Engineer: The target is an acetyltransferase family protein from Bacteroides: MLVEATLDHFESFYVLKCERTNIEWTGFSQAPSKDHFYKWYIKQLRSTKRNIYFFLIDNNLAGYCYLDTIDEYTVEIAYGISELYSGKGKGTELIAAIIDVLGKRGVRSVVAWVSEANIGSSKILLKNGFIKKSQSEYRQLPLIRNAALFYLWQREI

The starting design is an 87-residue minibinder: SRRARRLFSRYYYRFRRWAGDQPTEEMLEAYIERLRAAGRSDEDVELFTVFFENLADDEDEVLRALAEQPGFTQERAAEVLRAALGV

Modelled complex:
Amino acid sequence: MLVEATLDHFESFYVLKCERTNIEWTGFSQAPSKDHFYKWYIKQLRSTKRNIYFFLIDNNLAGYCYLDTIDEYTVEIAYGISELYSGKGKGTELIAAIIDVLGKRGVRSVVAWVSEANIGSSKILLKNGFIKKSQSEYRQLPLIRNAALFYLWQREI
Amino acid sequence: SRRARRLFSRYYYRFRRWAGDQPTEEMLEAYIERLRAAGRSDEDVELFTVFFENLADDEDEVLRALAEQPGFTQERAAEVLRAALGV
Repeated sequence: MLVEATLDHFESFYVLKCERTNIEWTGFSQAPSKDHFYKWYIKQLRSTKRNIYFFLIDNNLAGYCYLDTIDEYTVEIAYGISELYSGKGKGTELIAAIIDVLGKRGVRSVVAWVSEANIGSSKILLKNGFIKKSQSEYRQLPLIRNAALFYLWQREI
Repeated sequence: SRRARRLFSRYYYRFRRWAGDQPTEEMLEAYIERLRAAGRSDEDVELFTVFFENLADDEDEVLRALAEQPGFTQERAAEVLRAALGV
């Protein structure tokens, strides 16, 4: 069940962002500051470029997706699933629902940047008809020992 | 200049993709450490700090916040961002 983000979702979203899997992906040792995350979240809710959707399962916030407008027909997505729902096909369901929303908006192209090491995300995108493109980018996050290689994935709608 | 603005925009959007999900204090501290290790001045570190703390805003709003910093130019900002990215 997709819902648009509201202020009422802040606490549940912060809890998801504090999950150890989310923290470890970025190489950080600590959860984000709640005050800093709140200020960031308010700015996201006001943005004209970004929409945020949440994936609810039995009224629990199971996942999220950012929808960033690139141009009139193109949206870039980034998403995550709570570790409590990981490995159960819920990421595939989330992205399928997002594609349906984007198709109804008249979006024609959906893109995502995914680390080559993120096998779970790659499988979710493959199952949703995304194609891995040749475009790639190294990210040298300061806390990650090795640069991470990211590939662009694209689906036409 | 147009070149400086294009470089700033390119680096800004890289930061949006790399850290824009949630620009945290730990991430900021790690970038500051990189800048200091690269020999950047306290003024450059402060310029980056203002940039990173406003990264959730649209590009034009970020530029307005940076313009309040002493000695701001788009060229200097692009150079500081490039150093922080390690490119």

How does it sit?

Analyst: All structures and outcomes here are computed, not measured. On binder helix 1, Arg17 and Trp18 meet target Trp113 and the stretch from Glu137 to Leu141. The following loop lies against target Lys17 and Trp40, helix 2 covers target Pro142, and a later loop reaches target Lys43 and Gln44.

Engineer: Binder Arg14, in helix 1, has no steady contact. Before I order Arg14 to Gln, does it hurt binding?

Analyst: No, it's predicted to be essentially neutral, and isn't kept. Gln only grazes target Glu137.

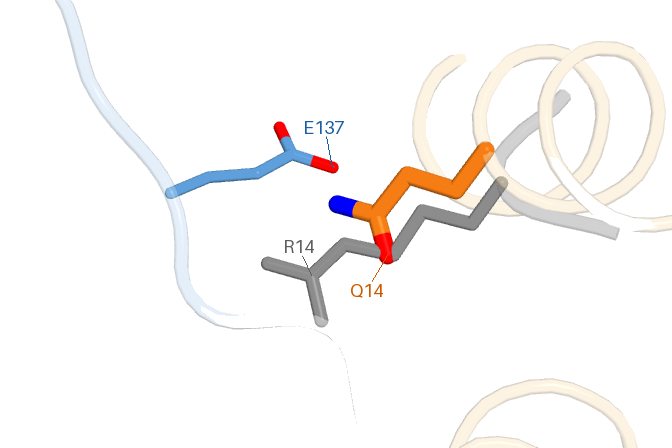
Arg14 to Gln beside target Glu137, with the old side chain gray, the new orange and target residues blue. Each close-up shows one of several predicted models, with close polar atoms joined by dashes; only those that persist from model to model count as bonds in the text.

Engineer: Binder Phe15 has no steady contact, while loop residue Ala56 rests on target Trp40 and Lys43. Do Phe15 to Met and Ala56 to Gly make it stickier?

Analyst: Yes, predicted stickier, so this becomes the running best. Gly56 loses that packing but keeps a backbone hydrogen bond to target Gln44, and binder Arg14 gains a salt bridge to target Glu137. Neither change can be credited alone.

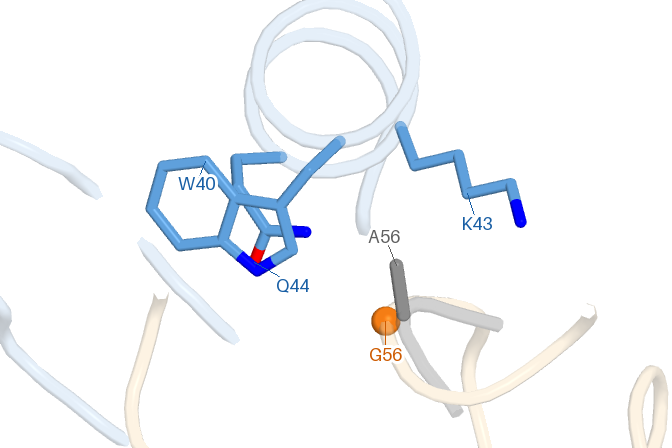
Ala56 to Gly beside target Trp40, Lys43 and Gln44.

Engineer: Binder Gln22 and Met27 touch target Phe28, and binder Tyr31 touches target Pro142. Would Gln22 to Ser, Met27 to Glu and Tyr31 to Ala bind weaker or stronger than the running best?

Analyst: Far weaker, the predictions say, with no reliable pose. Shrinking two side chains and charging another may strip too much nonpolar packing.

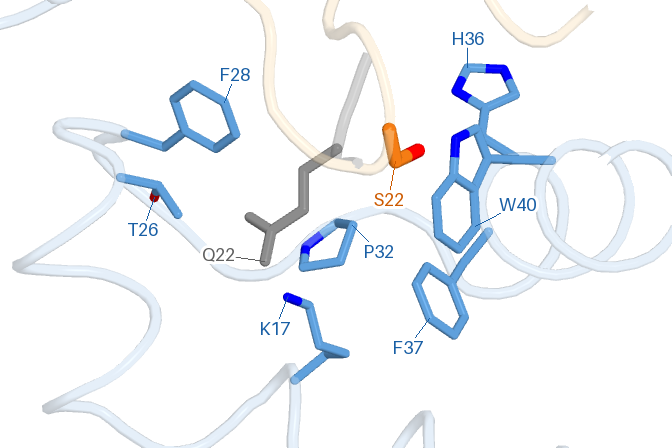
Gln22 to Ser near target Phe28 and Pro32.

Engineer: Binder Pro23 lies against target Trp40, while binder Glu25 has no steady partner. With Pro23 to Glu and Glu25 to Ala, does it hold tighter?

Analyst: Seemingly not; its modelled grip loosens greatly, and its placement is uncertain. Proline may stiffen this loop, though the pair doesn't isolate that.

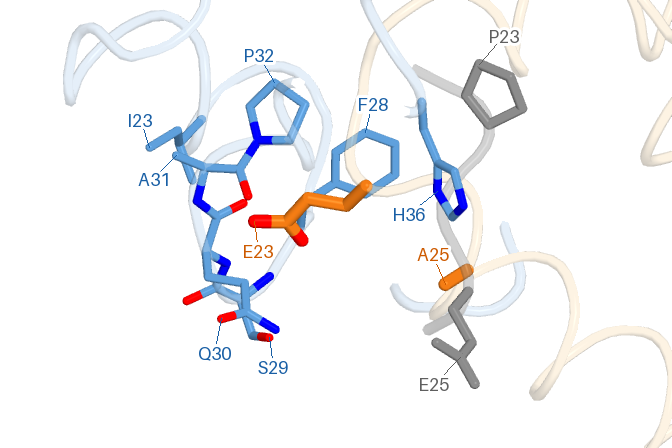
Pro23 to Glu and Glu25 to Ala, overlaid on the earlier pose near target Pro32 and His36.

Engineer: Binder Asn54 and Leu85 brush target Lys43 and Gln140, respectively. Would Asn54 to His with Leu85 to Ala hurt?

Analyst: No, the prediction is about neutral, and the running best stands. Both contacts remain marginal.

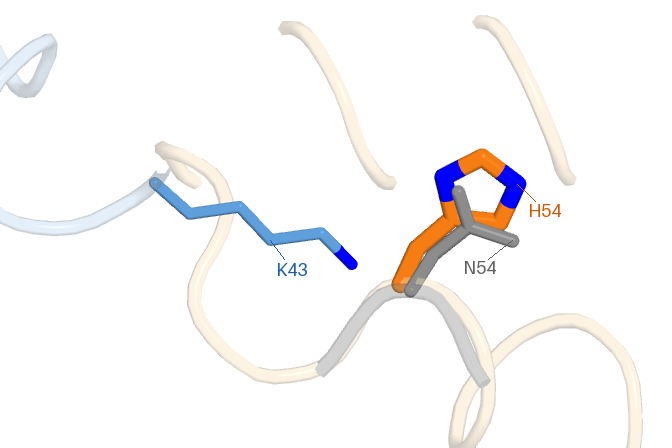
Asn54 to His beside target Lys43.

Engineer: Binder Arg34 hydrogen-bonds to target Gln140's backbone, and the binder's Gly56 backbone to target Gln44. Do Arg34 to Asn and Gly56 to Arg make it stickier?

Analyst: No, it's predicted far less sticky, without a dependable pose. Asn may be too short to reach, or Arg may sit badly beside positive target Lys43.

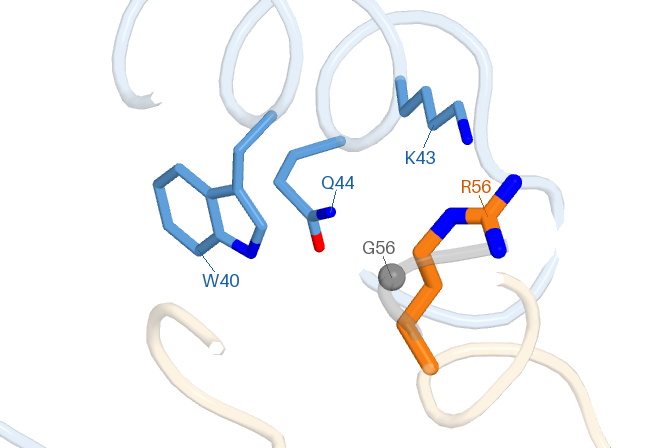
Gly56 to Arg near target Trp40, Lys43 and Gln44.

Engineer: Binder Arg17 rests on target Trp113 and pairs with target Glu137. Would Arg17 to Tyr bind weaker or stronger?

Analyst: Much weaker, most likely; no convincing pose is predicted. Tyrosine can pack, but lacks the positive charge this site probably needs.

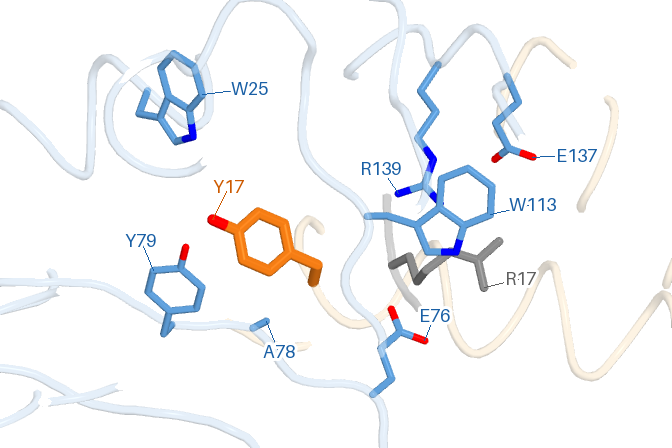
Arg17 to Tyr near target Glu76, Trp113 and Glu137.

Engineer: Binder Glu26 hydrogen-bonds to target Ser29. Does Glu26 to Lys hold tighter alongside Arg17 to Val and Arg34 to Phe, replacing both those bonded arginines?

Analyst: Seemingly not; the predicted grip is far looser, with no trustworthy placement. Losing several polar contacts together could explain it.

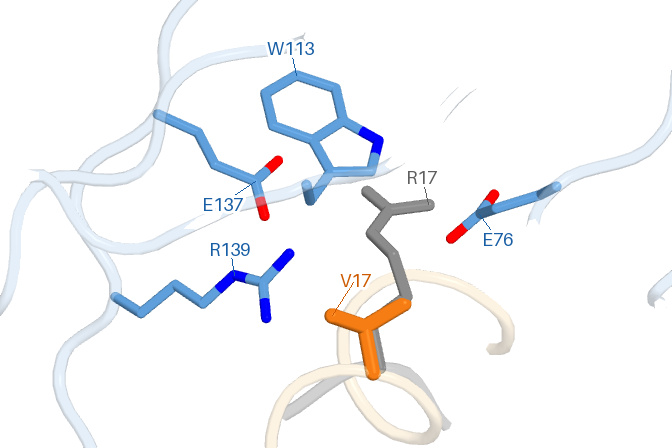
Arg17 to Val, overlaid on the earlier pose near target Trp113 and Glu137.

Engineer: Binder Tyr31, in helix 2, leans on target Pro142. Before Tyr31 to Leu goes on the order sheet, does it hurt?

Analyst: No, it's actually predicted to help, and joins the running best. Leucine only skims target Leu141 and Pro142, so the contacts don't explain the gain.

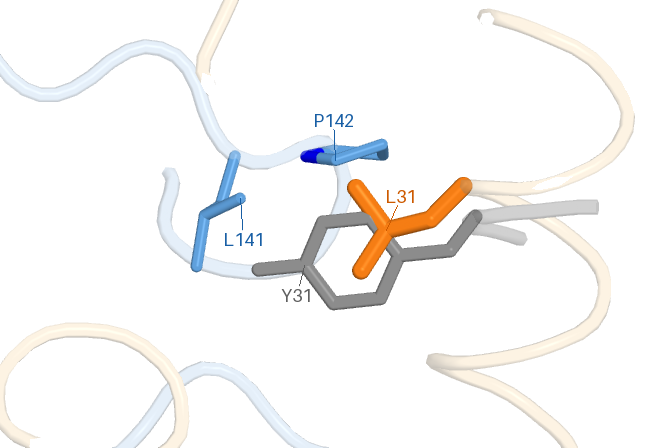
Tyr31 to Leu beside target Leu141 and Pro142.

Engineer: Binder Arg17 now pairs with target Glu76 and Glu137, while binder Ala84 has no steady contact. Do Arg17 to His and Ala84 to Val make it stickier?

Analyst: No, much less sticky in the model. Histidine hydrogen-bonds to target Asp68 and Glu76, but both salt bridges and the packing against target Trp113 disappear. That is the likelier cause, though Val84 may contribute.

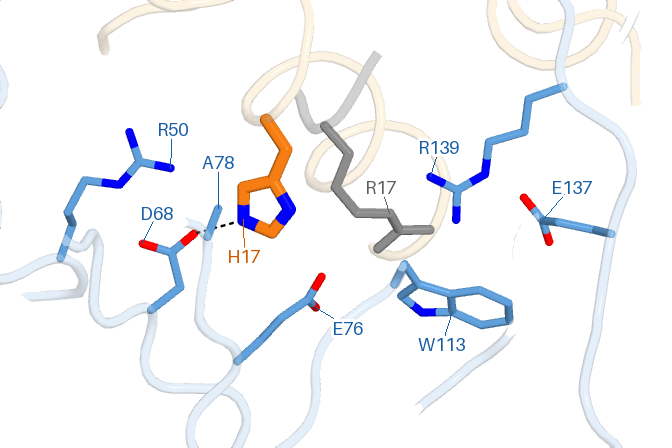
Arg17 to His near target Asp68, Glu76 and Glu137.

Engineer: Binder Tyr13 grazes target Thr69. Would the Tyr13 to Leu mutant bind weaker or stronger?

Analyst: Probably neither; it's predicted roughly equal and isn't kept. The faint contact vanishes, suggesting it matters little.

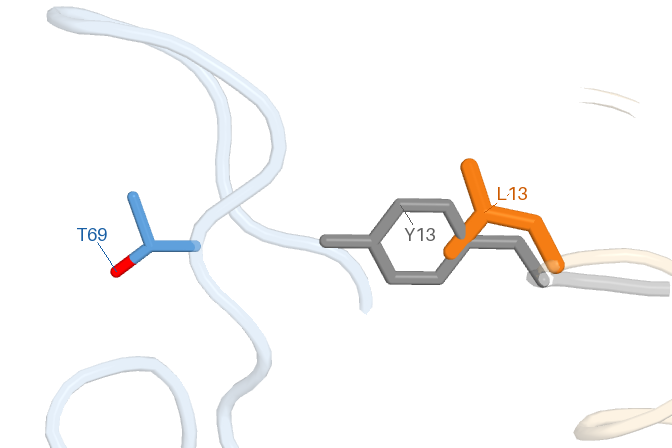
Tyr13 to Leu near target Thr69.

Engineer: Binder Arg14 pairs with target Glu137, binder Gly56 bonds to target Gln44, and Leu81, in binder helix 5, has no steady contact. Do Arg14 to Gln, Gly56 to Ala and Leu81 to Ile tighten the hold?

Analyst: Seemingly yes, by prediction, and all three carry forward. Gln14 touches target Glu137 without a salt bridge, Ile81 stays off the interface, and Ala56 regains packing against target Lys43. That methyl group may help, but it isn't tested alone.

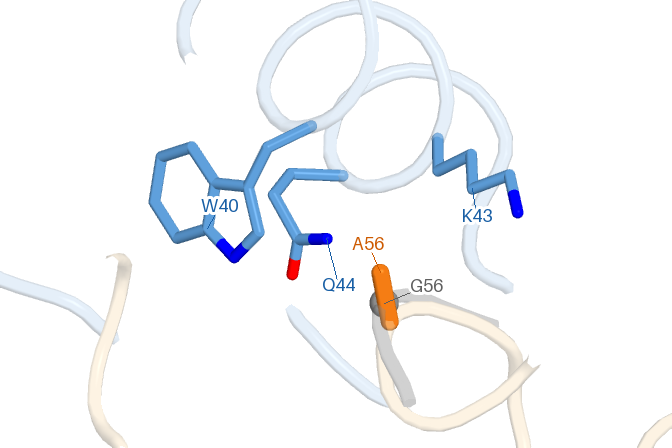
Gly56 to Ala beside target Trp40, Lys43 and Gln44.

Engineer: Binder Gln14 has that contact, binder Met27 touches target Phe28 and Leu141, and binder Arg64 has no steady partner. Do Gln14 to Arg, Met27 to Glu and Arg64 to Glu hurt?

Analyst: Yes, predicted binding suffers. Arg14 regains its salt bridge, but binder Trp18 loses its hydrogen bond to target Glu137, and Glu27 misses target Leu141. A carboxylate probably suits that greasy patch poorly.

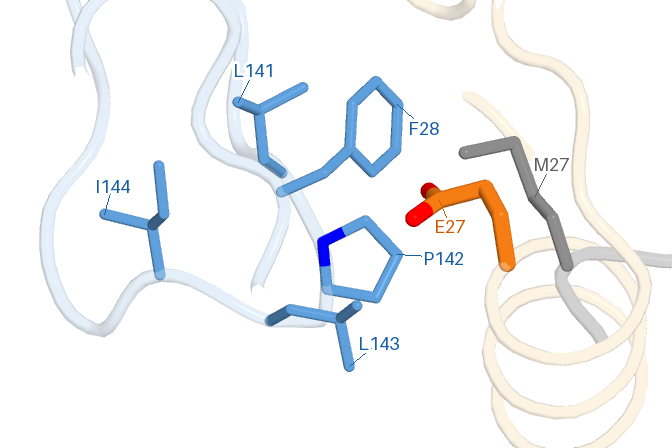
Met27 to Glu near target Phe28 and Leu141.

Engineer: Binder loop residue Asp58 hydrogen-bonds to target Ser47 and Thr48. Does Asp58 to Leu make it stickier?

Analyst: No, it's predicted far less sticky. Leucine lies against target Thr48 and Lys49, but its side chain cannot hydrogen-bond, which likely explains the loss.

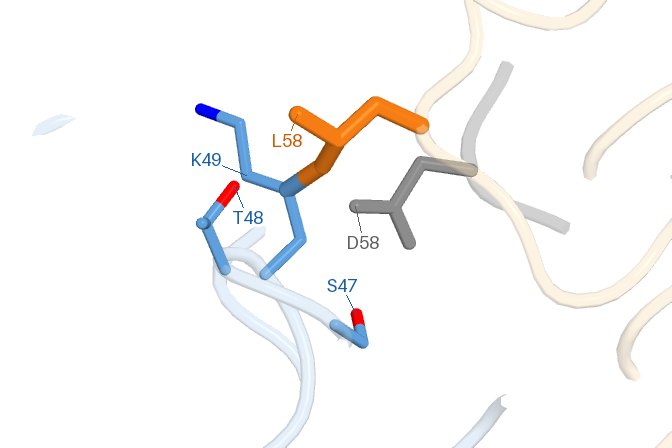
Asp58 to Leu beside target Ser47, Thr48 and Lys49.

Engineer: Binder Leu85 just reaches target Gln140. Would Leu85 to Asp bind weaker or stronger?

Analyst: Far weaker is the prediction, despite a new salt bridge to target Arg139. Binder Trp18 loses contact with target Glu137 and Tyr138. Since alanine is tolerated here in a double mutant, the charge may be what disturbs them.

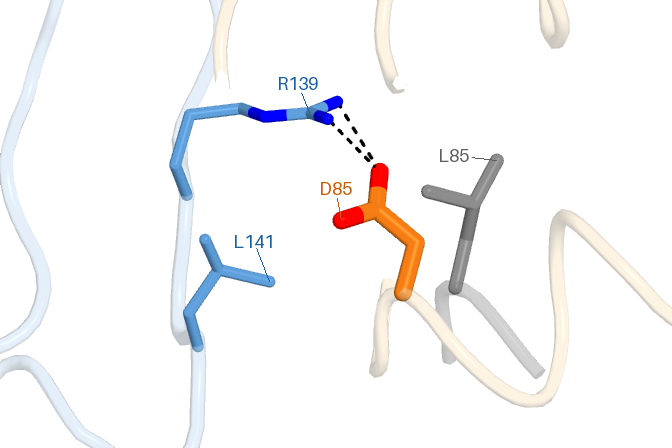
Leu85 to Asp near target Arg139 and Leu141.

Engineer: Binder Gly20, Glu26 and Glu53 lightly touch target Trp40, Leu143 and Lys43, respectively. With Gly20 to Leu, Glu26 to Asp and Glu53 to Asp, does it hold tighter?

Analyst: Seemingly not; its computed grip loosens sharply and the binder shifts. Asp26 bonds to target Ser33 and His36, but binder Arg17 leaves target Trp113, and binder Trp18 loses its bond to target Glu137. The new contacts apparently cannot compensate.

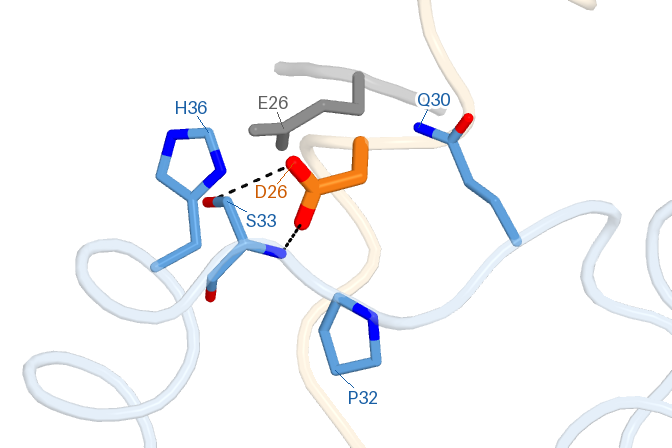
Glu26 to Asp near target Ser33 and His36, with the old binder overlaid on the new pose.

Engineer: Binder Ala83, in helix 5, has no steady contact. Before I order Ala83 to Arg, does it hurt?

Analyst: Yes, binding is expected to suffer. Arginine finds no lasting partner either, so the contacts offer no explanation.

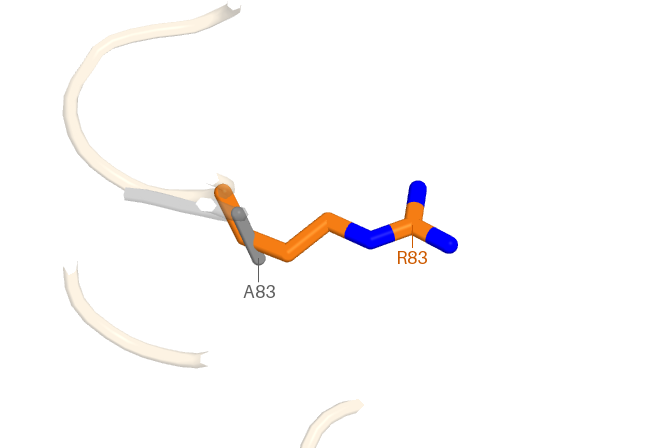
Ala83 to Arg, with no target residue close enough to draw.

Engineer: Which design is best overall?

Analyst: The one carrying Arg14 to Gln, Phe15 to Met, Tyr31 to Leu and Leu81 to Ile, with position 56 back at alanine: SRRARRLFSRYYYQMRRWAGDQPTEEMLEALIERLRAAGRSDEDVELFTVFFENLADDEDEVLRALAEQPGFTQERAAEVIRAALGV

It is predicted to bind far better than the start, with a confidently modelled interface.

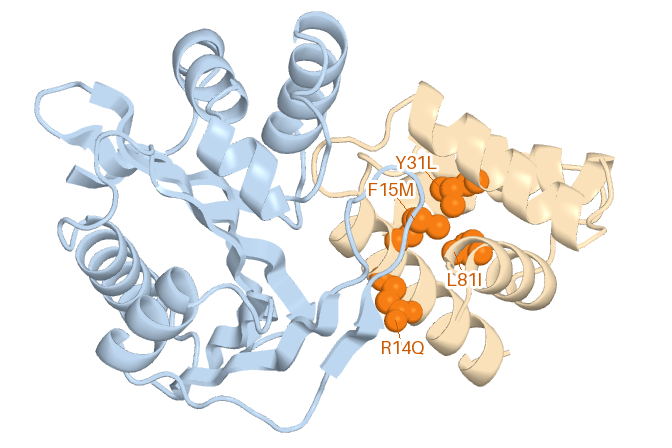
The final complex, with the target pale blue, the binder pale orange and side chains differing from the start as orange spheres.

Engineer: What does this target want from a binder?

Analyst: The predictions favor a long, positive Arg17 against target Trp113 and Glu137, an aromatic Trp18 along target residues 137 to 141, and a hydrogen-bonding Asp58 at target Ser47 and Thr48. They prefer leucine to tyrosine at binder position 31. Combined changes suggest, less firmly, keeping binder Pro23, nonpolar Met27, Arg34 and a small residue at 56. They disfavor aspartate at binder position 85, arginine at 83, and new polar contacts that cost Arg17 or Trp18 their hold.